The target is an HU domain-containing protein.

Target sequence: MSDKKDLSIYIEAIKARFAMTDDENKATHKLSTKEVADAINELNPSCAASAQDVYDAMFEAGFVFRAPRGTSGLRFKWLLIEK

Starting minibinder sequence: PSLAERRLIRELERLIREMEERPEDFWEILERFVRTAKELLALRSPEVIARDPALRAAKIKVFFIEAIAGPGMQELINPKDVIRYAKELVKKLQ

Folding the sequences together gives this model.
């Protein structure tokens, strides 16, 4: 069972080090929701975060989710800039 | 891998052993680990990293370790989980 409170600590850690962007060319990191969920769950297995939990948490935090130009929606990525 | 890359990989392995041997210095050693890992990734081109699933996973792991190494997060994160995560990161860099 995942807990939104547990995800918020990882989201806040990300926000401390990375800004969001809507410009693909400025992004230093482009992460899929699954990649983020897999990384969180590997770091803290008890979290058991679903991709939906991660999407909701990142969207609520104001991160930007975009498809690379000329690609299908299956390639949507979160766009981050290292501060 | 180049000589510089092999040196950095060995340094990452050494830092993991230090984290295990000196738990009182864990967060300081982790910062050195992050810097070293970022240096290693910088030696590899963005195109190579993007095309290699293992290197993409490694870049994501460095991203998360750097985020959690900051102040305010240290009381919430279990060092044993981070060490395991760092070992998996090094495997993907080799």
């Amino acid at each position: 069972m995942s807990d939104k409170k547990d995800l918020s600590i990882y989201i806040e850690a990300i926000k401390a080090r990375f800004a969001m962007t809507d410009d693909e060319n400025k992004a230093t990191h482009k992460l899929s929701t699954k990649e983020v969920a897999d990384a969180i769950n590997e770091l803290n297995p008890s979290c058991a975060a679903s991709a939906q939990d991660v999407y909701d948490a990142m969207f609520e935090a104001g991160f930007v989710f975009r498809a690379p130009r000329g690609t299908s929606g299956l390639r949507f990525k979160w766009l981050l800039i290292e501060k | 891998p180049s000589l510089a890359e092999r040196r950095l990989i060995r340094e990452l392995e050494r830092l993991i052993r230090e984290m295990e041997e000196r738990p009182e210095d864990f967060w300081e050693i982790l910062e050195r680990f992050v810097r070293t890992a970022k240096e290693l990734l910088a030696l590899r081109s963005p195109e190579v990293i993007a095309r290699d699933p293992a290197l993409r996973a490694a870049k994501i792991k460095v991203f998360f370790i750097e985020a959690i190494a900051g102040p305010g997060m240290q009381e919430l994160i279990n060092p044993k989980d981070v060490i395991r995560y760092a070992k998996e990161l090094v495997k993907k860099l080799q």

All structures and effects described here come from computation, not from experiment.

## Mutant 1: A69G, L76Y

The binder changes from A to G at position 69 and from L to Y at position 76, and predicted affinity is essentially unchanged. Position 69, in helix 4, only grazes target R17 with either residue. In the following loop, tyrosine rests on target I9 as leucine does, while binder I77 loses its contact with target Y10. The starting design remains the incumbent.

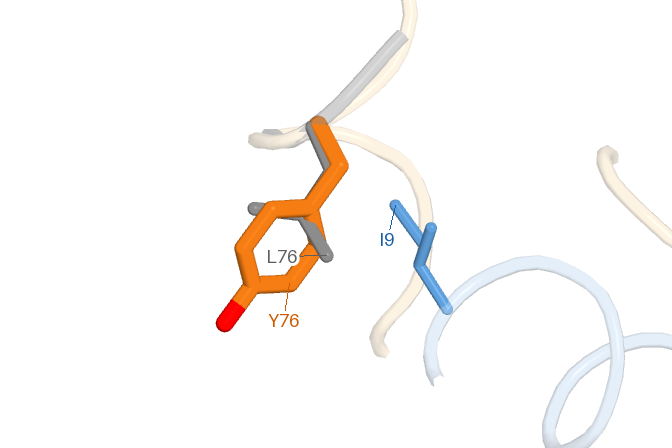
L76Y beside target I9, with the old side chain in gray, the new one in orange and the target in blue. Dashes in these pictures mark polar contacts in a single prediction; some don't hold up in repeat predictions, and the text doesn't count them.

## Mutant 2: F63E

F to E at position 63 is strongly disfavored by the calculation. In the incumbent, this helix 4 ring lies against target I14, F18, H29, L31 and L80, whereas the mutant has no reliably modelled binding mode. The likely cause is the cost of burying a carboxylate in a mostly hydrophobic patch.

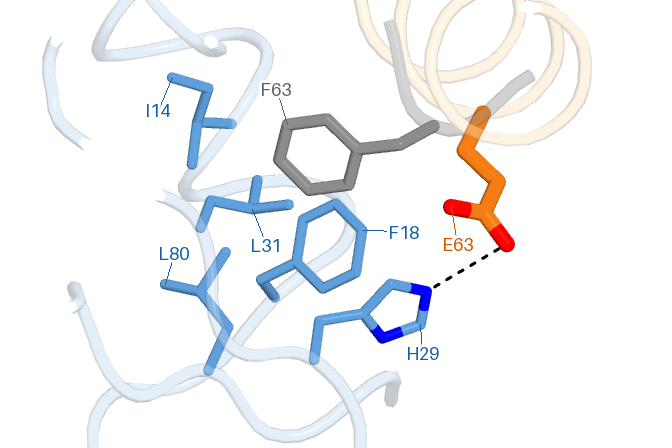
F63E among target I14, F18, H29, L31 and L80.

## Mutant 3: E66D, D81E

With E to D at position 66 and D to E at position 81, predicted affinity falls sharply. Binder E66, in helix 4, lies against target R17 and hydrogen-bonds to it through the backbone, close to the like-charged target E82. Binder D81, in helix 5, just brushes target L43 and P45. The mutant cannot be placed with confidence. Both charges are preserved, so side-chain length or aspartate's poorer fit to a helix may matter, but neither substitution is tested alone.

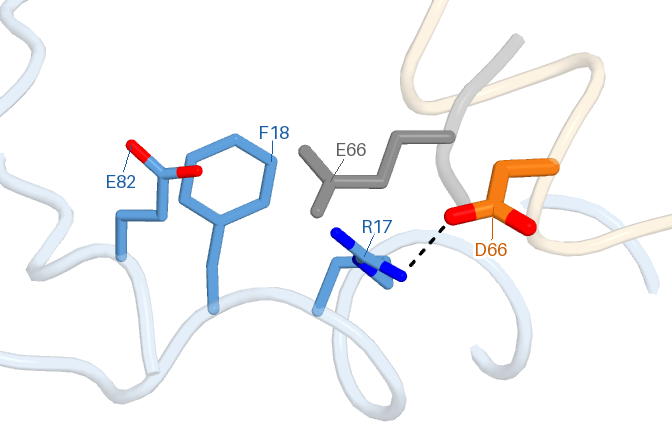
E66D with target R17, F18 and E82.

## Mutant 4: A67V, L76P

The calculation strongly disfavors A to V at position 67 together with L to P at position 76. Binder A67, in helix 4, sits against target A13 and I14, and binder L76 covers target I9. The mutant's position on the target is uncertain. A branched valine could crowd the helix contact, or proline could distort the loop.

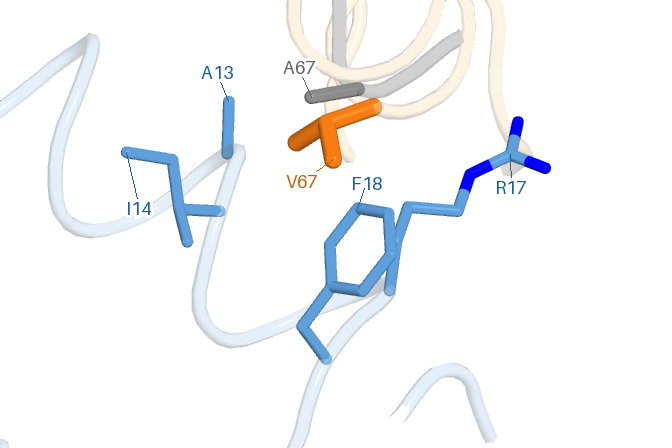
A67V laid onto the incumbent's pose, with target A13, I14, R17 and F18.

## Mutant 5: M73G, D81E

Changing M to G at position 73 and D to E at position 81 lowers predicted affinity. Glycine removes a loop side chain that rests on target I9 and A13, and no dependable complex emerges. Since binder D81 only skims the target, lost packing and a looser loop are plausible causes, although D81E may contribute.

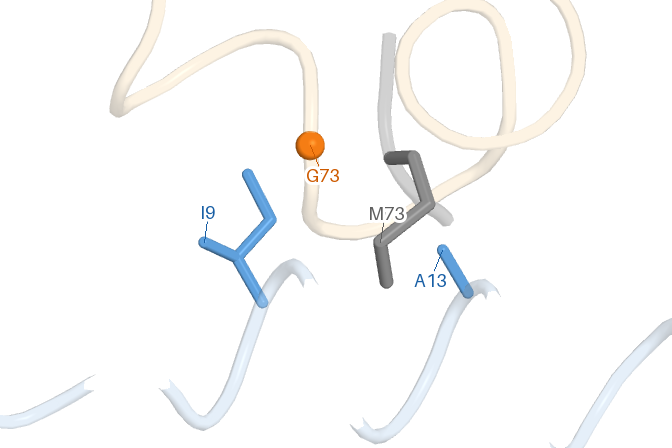
M73G beside target I9 and A13.

## Mutant 6: F63H, I68W

This mutant pairs F to H at position 63 with I to W at position 68, and predicted affinity drops steeply. Histidine brings a more polar ring to the patch around target F18 and L31, while tryptophan adds bulk where binder I68, also in helix 4, meets target L43. Either could be responsible, and the modelled complex is too uncertain to tell.

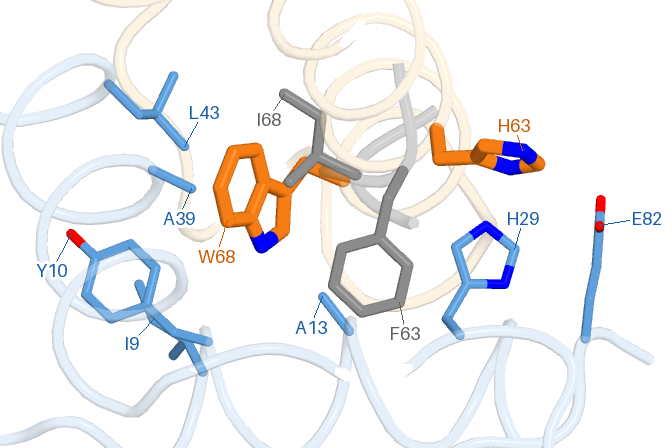
F63H and I68W with target I9, Y10, A13, H29, A39, L43 and E82.

## Mutant 7: F64Y

F to Y at position 64 causes a large fall in predicted affinity. The helix 4 phenylalanine nestles among target I14, V36, A39 and I40, all nonpolar. Tyrosine adds only a hydroxyl, yet the calculation no longer settles on a bound arrangement. The pocket probably offers that group neither room nor a hydrogen-bond partner.

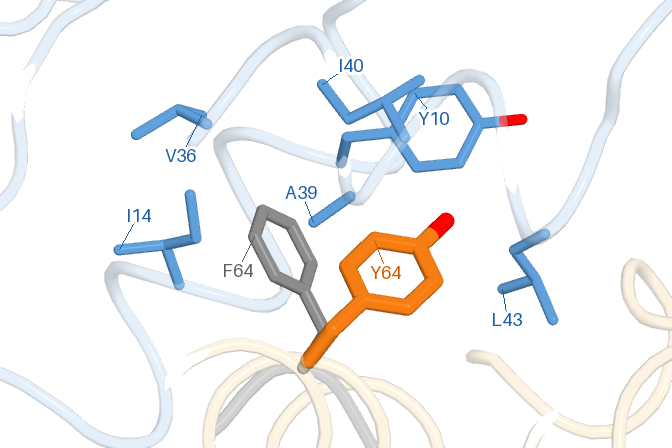
F64Y among target Y10, I14, V36, A39, I40 and L43.

## Mutant 8: R56E

R to E at position 56 is disfavored by the calculation. A salt bridge from helix 4 to target E35 gives way to neighboring negative charges. Binder K59 also loses its hydrogen bond to the backbone of target T28, and binder I77 leaves target Y10. Repulsion from E35 is the simplest explanation.

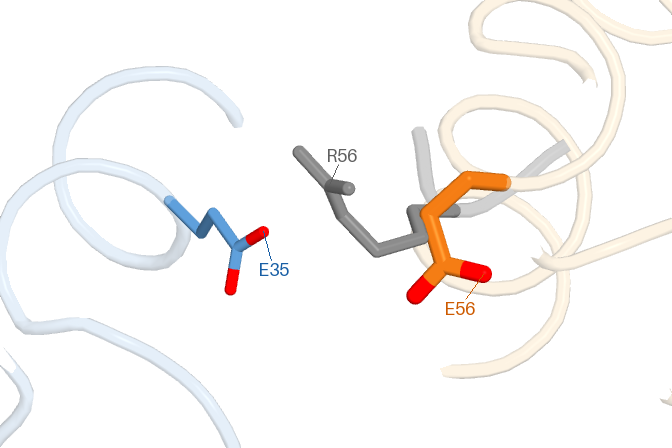
R56E next to target E35.

## Mutant 9: A67W

On substituting A to W at position 67, predicted affinity falls. Where alanine meets target A13 and I14, tryptophan lies on E12, A13 and A16 and hydrogen-bonds to the backbone of I9, and the binder shifts. Binder K38 loses its salt bridge to target E82 and approaches the like-charged target R17. Binder K59 trades the backbone of target T28 for a salt bridge to E82, and binder I60 exchanges target E35 for F18. The large ring appears to win its contacts at the expense of the wider fit.

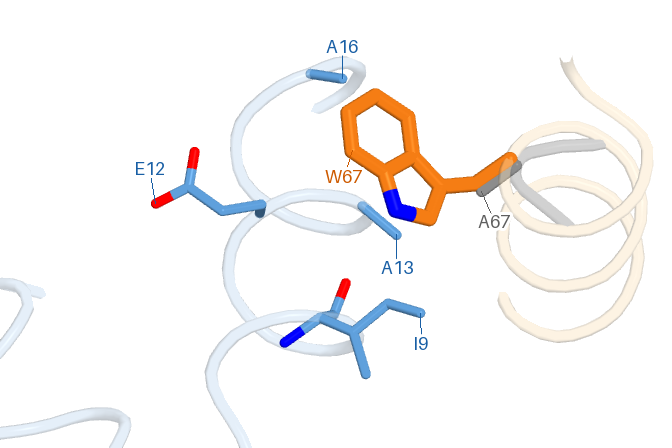
A67W with the old binder laid onto the new pose, beside target I9, E12, A13 and A16.

## Mutant 10: I68T

The calculation disfavors I to T at position 68. Isoleucine makes a nonpolar contact with target L43, and the mutant has no clear placement. Threonine is similarly branched but smaller and polar, which suggests that this site needs hydrophobic surface.

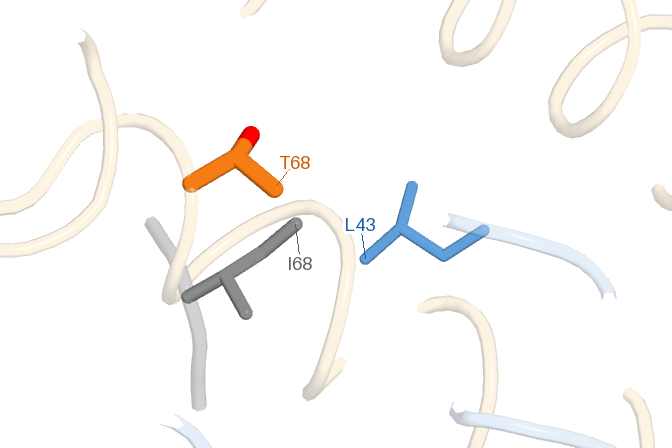
I68T beside target L43.

## Mutant 11: F63Q

With F to Q at position 63, predicted affinity falls a long way. The ring that covers the patch around target F18 and L31 is gone, and no trustworthy complex is found. Glutamine is neutral yet fares like glutamate, so polarity and lost packing, even without charge, seem enough to do the damage.

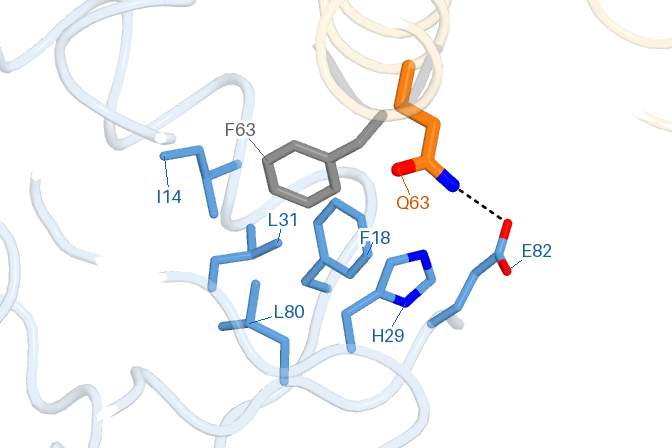
F63Q with target I14, F18, H29, L31, L80 and E82.

## Mutant 12: I60R

I to R at position 60 is strongly favored by the calculation. This helix 4 position keeps its packing against target L31 and E35 and adds a salt bridge to E35. Arginine likely suits the border between nonpolar and acidic surface, with its hydrocarbon stem standing in for isoleucine and its tip supplying the charge.

Other contacts rearrange too. Binder F64 gains target L31 and E35, and binder I77 moves from target Y10 to L43, while binder F63 and A67 lose target I14 and A13, respectively. This mutant becomes the incumbent, and I60R is carried forward.

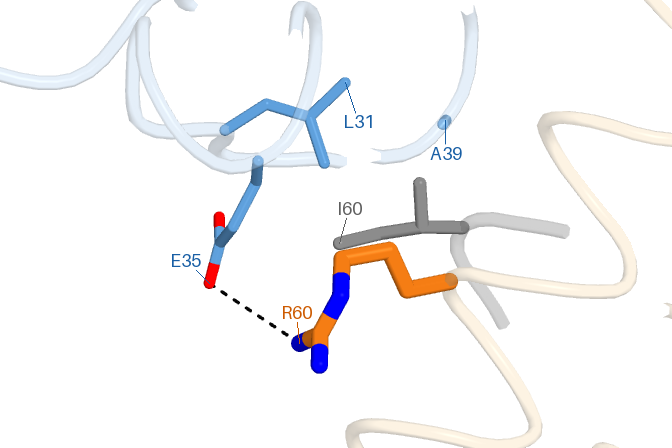
I60R with target L31, E35 and A39.

## Mutant 13: F63M, D81N

Combining F to M at position 63 with D to N at position 81 raises predicted affinity. Methionine keeps the ring's contacts with target F18, H29 and L31 but not L80, consistent with a site that needs a hydrophobic group more than an aromatic one. Asparagine lies against target L43 and P45, as aspartate now does in the incumbent, and may be easier to accommodate there without a charge. The contacts do not show which substitution brings the gain. Both pass into the new incumbent.

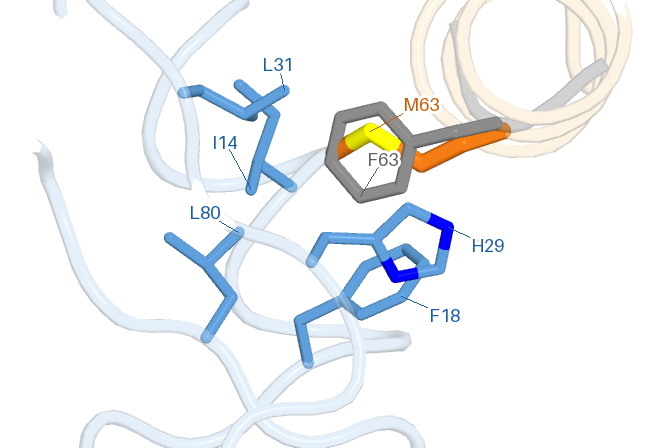
F63M among target I14, F18, H29, L31 and L80.

## Mutant 14: I68F

I to F at position 68 leaves predicted affinity about level. In the incumbent, isoleucine touches target Y10, I40 and L43, and the ring extends this to A13, I14 and A39. Meanwhile binder A67, M73 and L76 lose target I14, A13 and Y10, respectively. The ring seems largely to take over surface its neighbors already cover. The incumbent keeps I68.

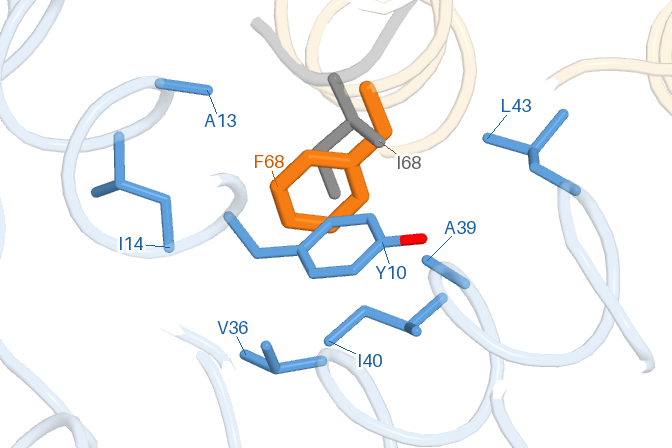
I68F among target Y10, A13, I14, V36, A39, I40 and L43.

## Mutant 15: A54N

The calculation is indifferent to A to N at position 54. Neither residue at this helix 4 position makes a lasting contact with the target, which fits the lack of effect. The substitution is not kept.

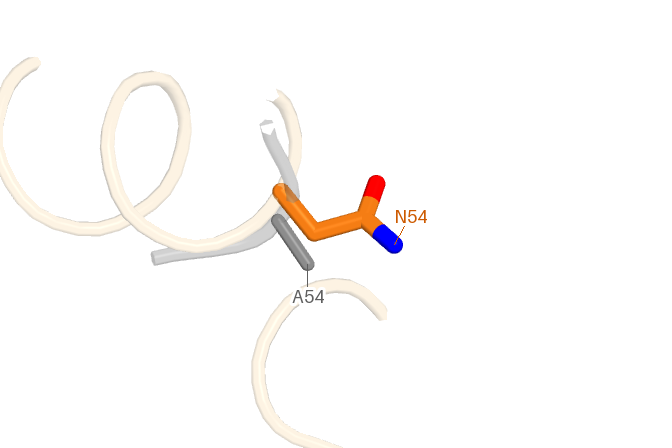
A54N, with no target residue near enough to be drawn.

## Mutant 16: R84F

R to F at position 84 sharply lowers predicted affinity. This helix 5 arginine hydrogen-bonds to the backbone of target E42 in the starting design but has no persistent partner in the incumbent, and the mutant cannot be reliably positioned. The contacts do not explain the result, though losing a positive charge near an acidic surface might play a part. R84 stays.

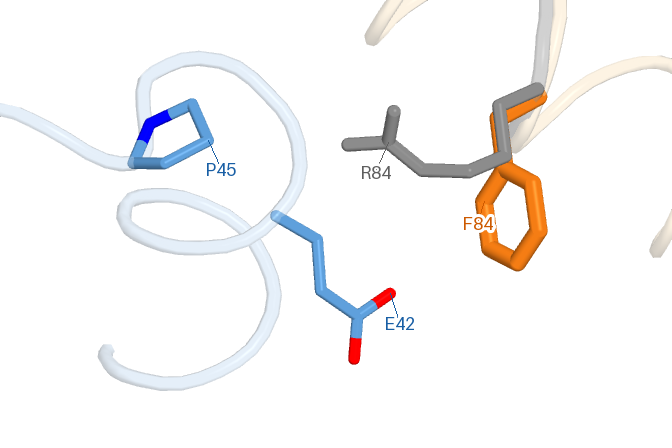
R84F laid onto the incumbent's pose, with target E42 and P45.

## The final design

The best design is mutant 13, which carries I60R, F63M and D81N. Its predicted affinity is far above that of the start, and its interface is modelled with confidence.

Final sequence: PSLAERRLIRELERLIREMEERPEDFWEILERFVRTAKELLALRSPEVIARDPALRAAKRKVMFIEAIAGPGMQELINPKNVIRYAKELVKKLQ

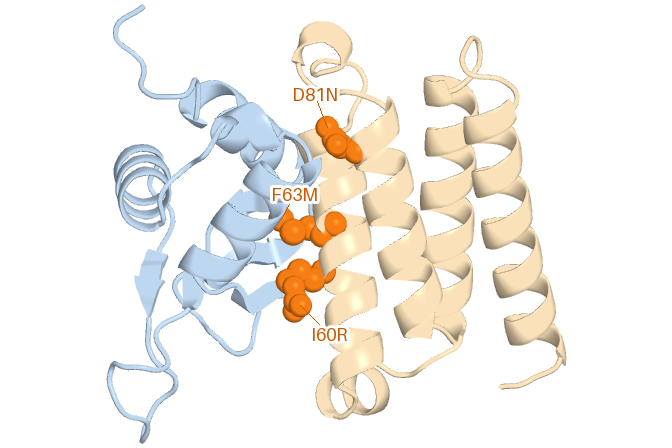
The final complex, with the target in pale blue, the binder in pale orange and the side chains that differ from the start as orange spheres.

## What the predictions favor

The predictions favor a hydrophobic face on binder helix 4. Position 63 needs a sizable nonpolar side chain, methionine or phenylalanine, against target F18, H29 and L31. Position 64 prefers phenylalanine against target V36 and A39, and position 67 a small alanine against target I14. Position 68 accepts isoleucine or phenylalanine against target Y10, I40 and L43. Alongside, binder M73 and L76 cover target I9 and Y10, and binder N81 and Y85 meet the surface around target L43.

Around this core, the favored design sets positive side chains against the target's acids. Binder R60 pairs with target E35, the clearest gain from a single substitution, while binder K61 and K38 pair with target E42 and E82. The predictions argue against polar residues at positions 63 and 68, a ring hydroxyl at 64, tryptophan's bulk at 67, an acid at 56, and phenylalanine in place of arginine at 84.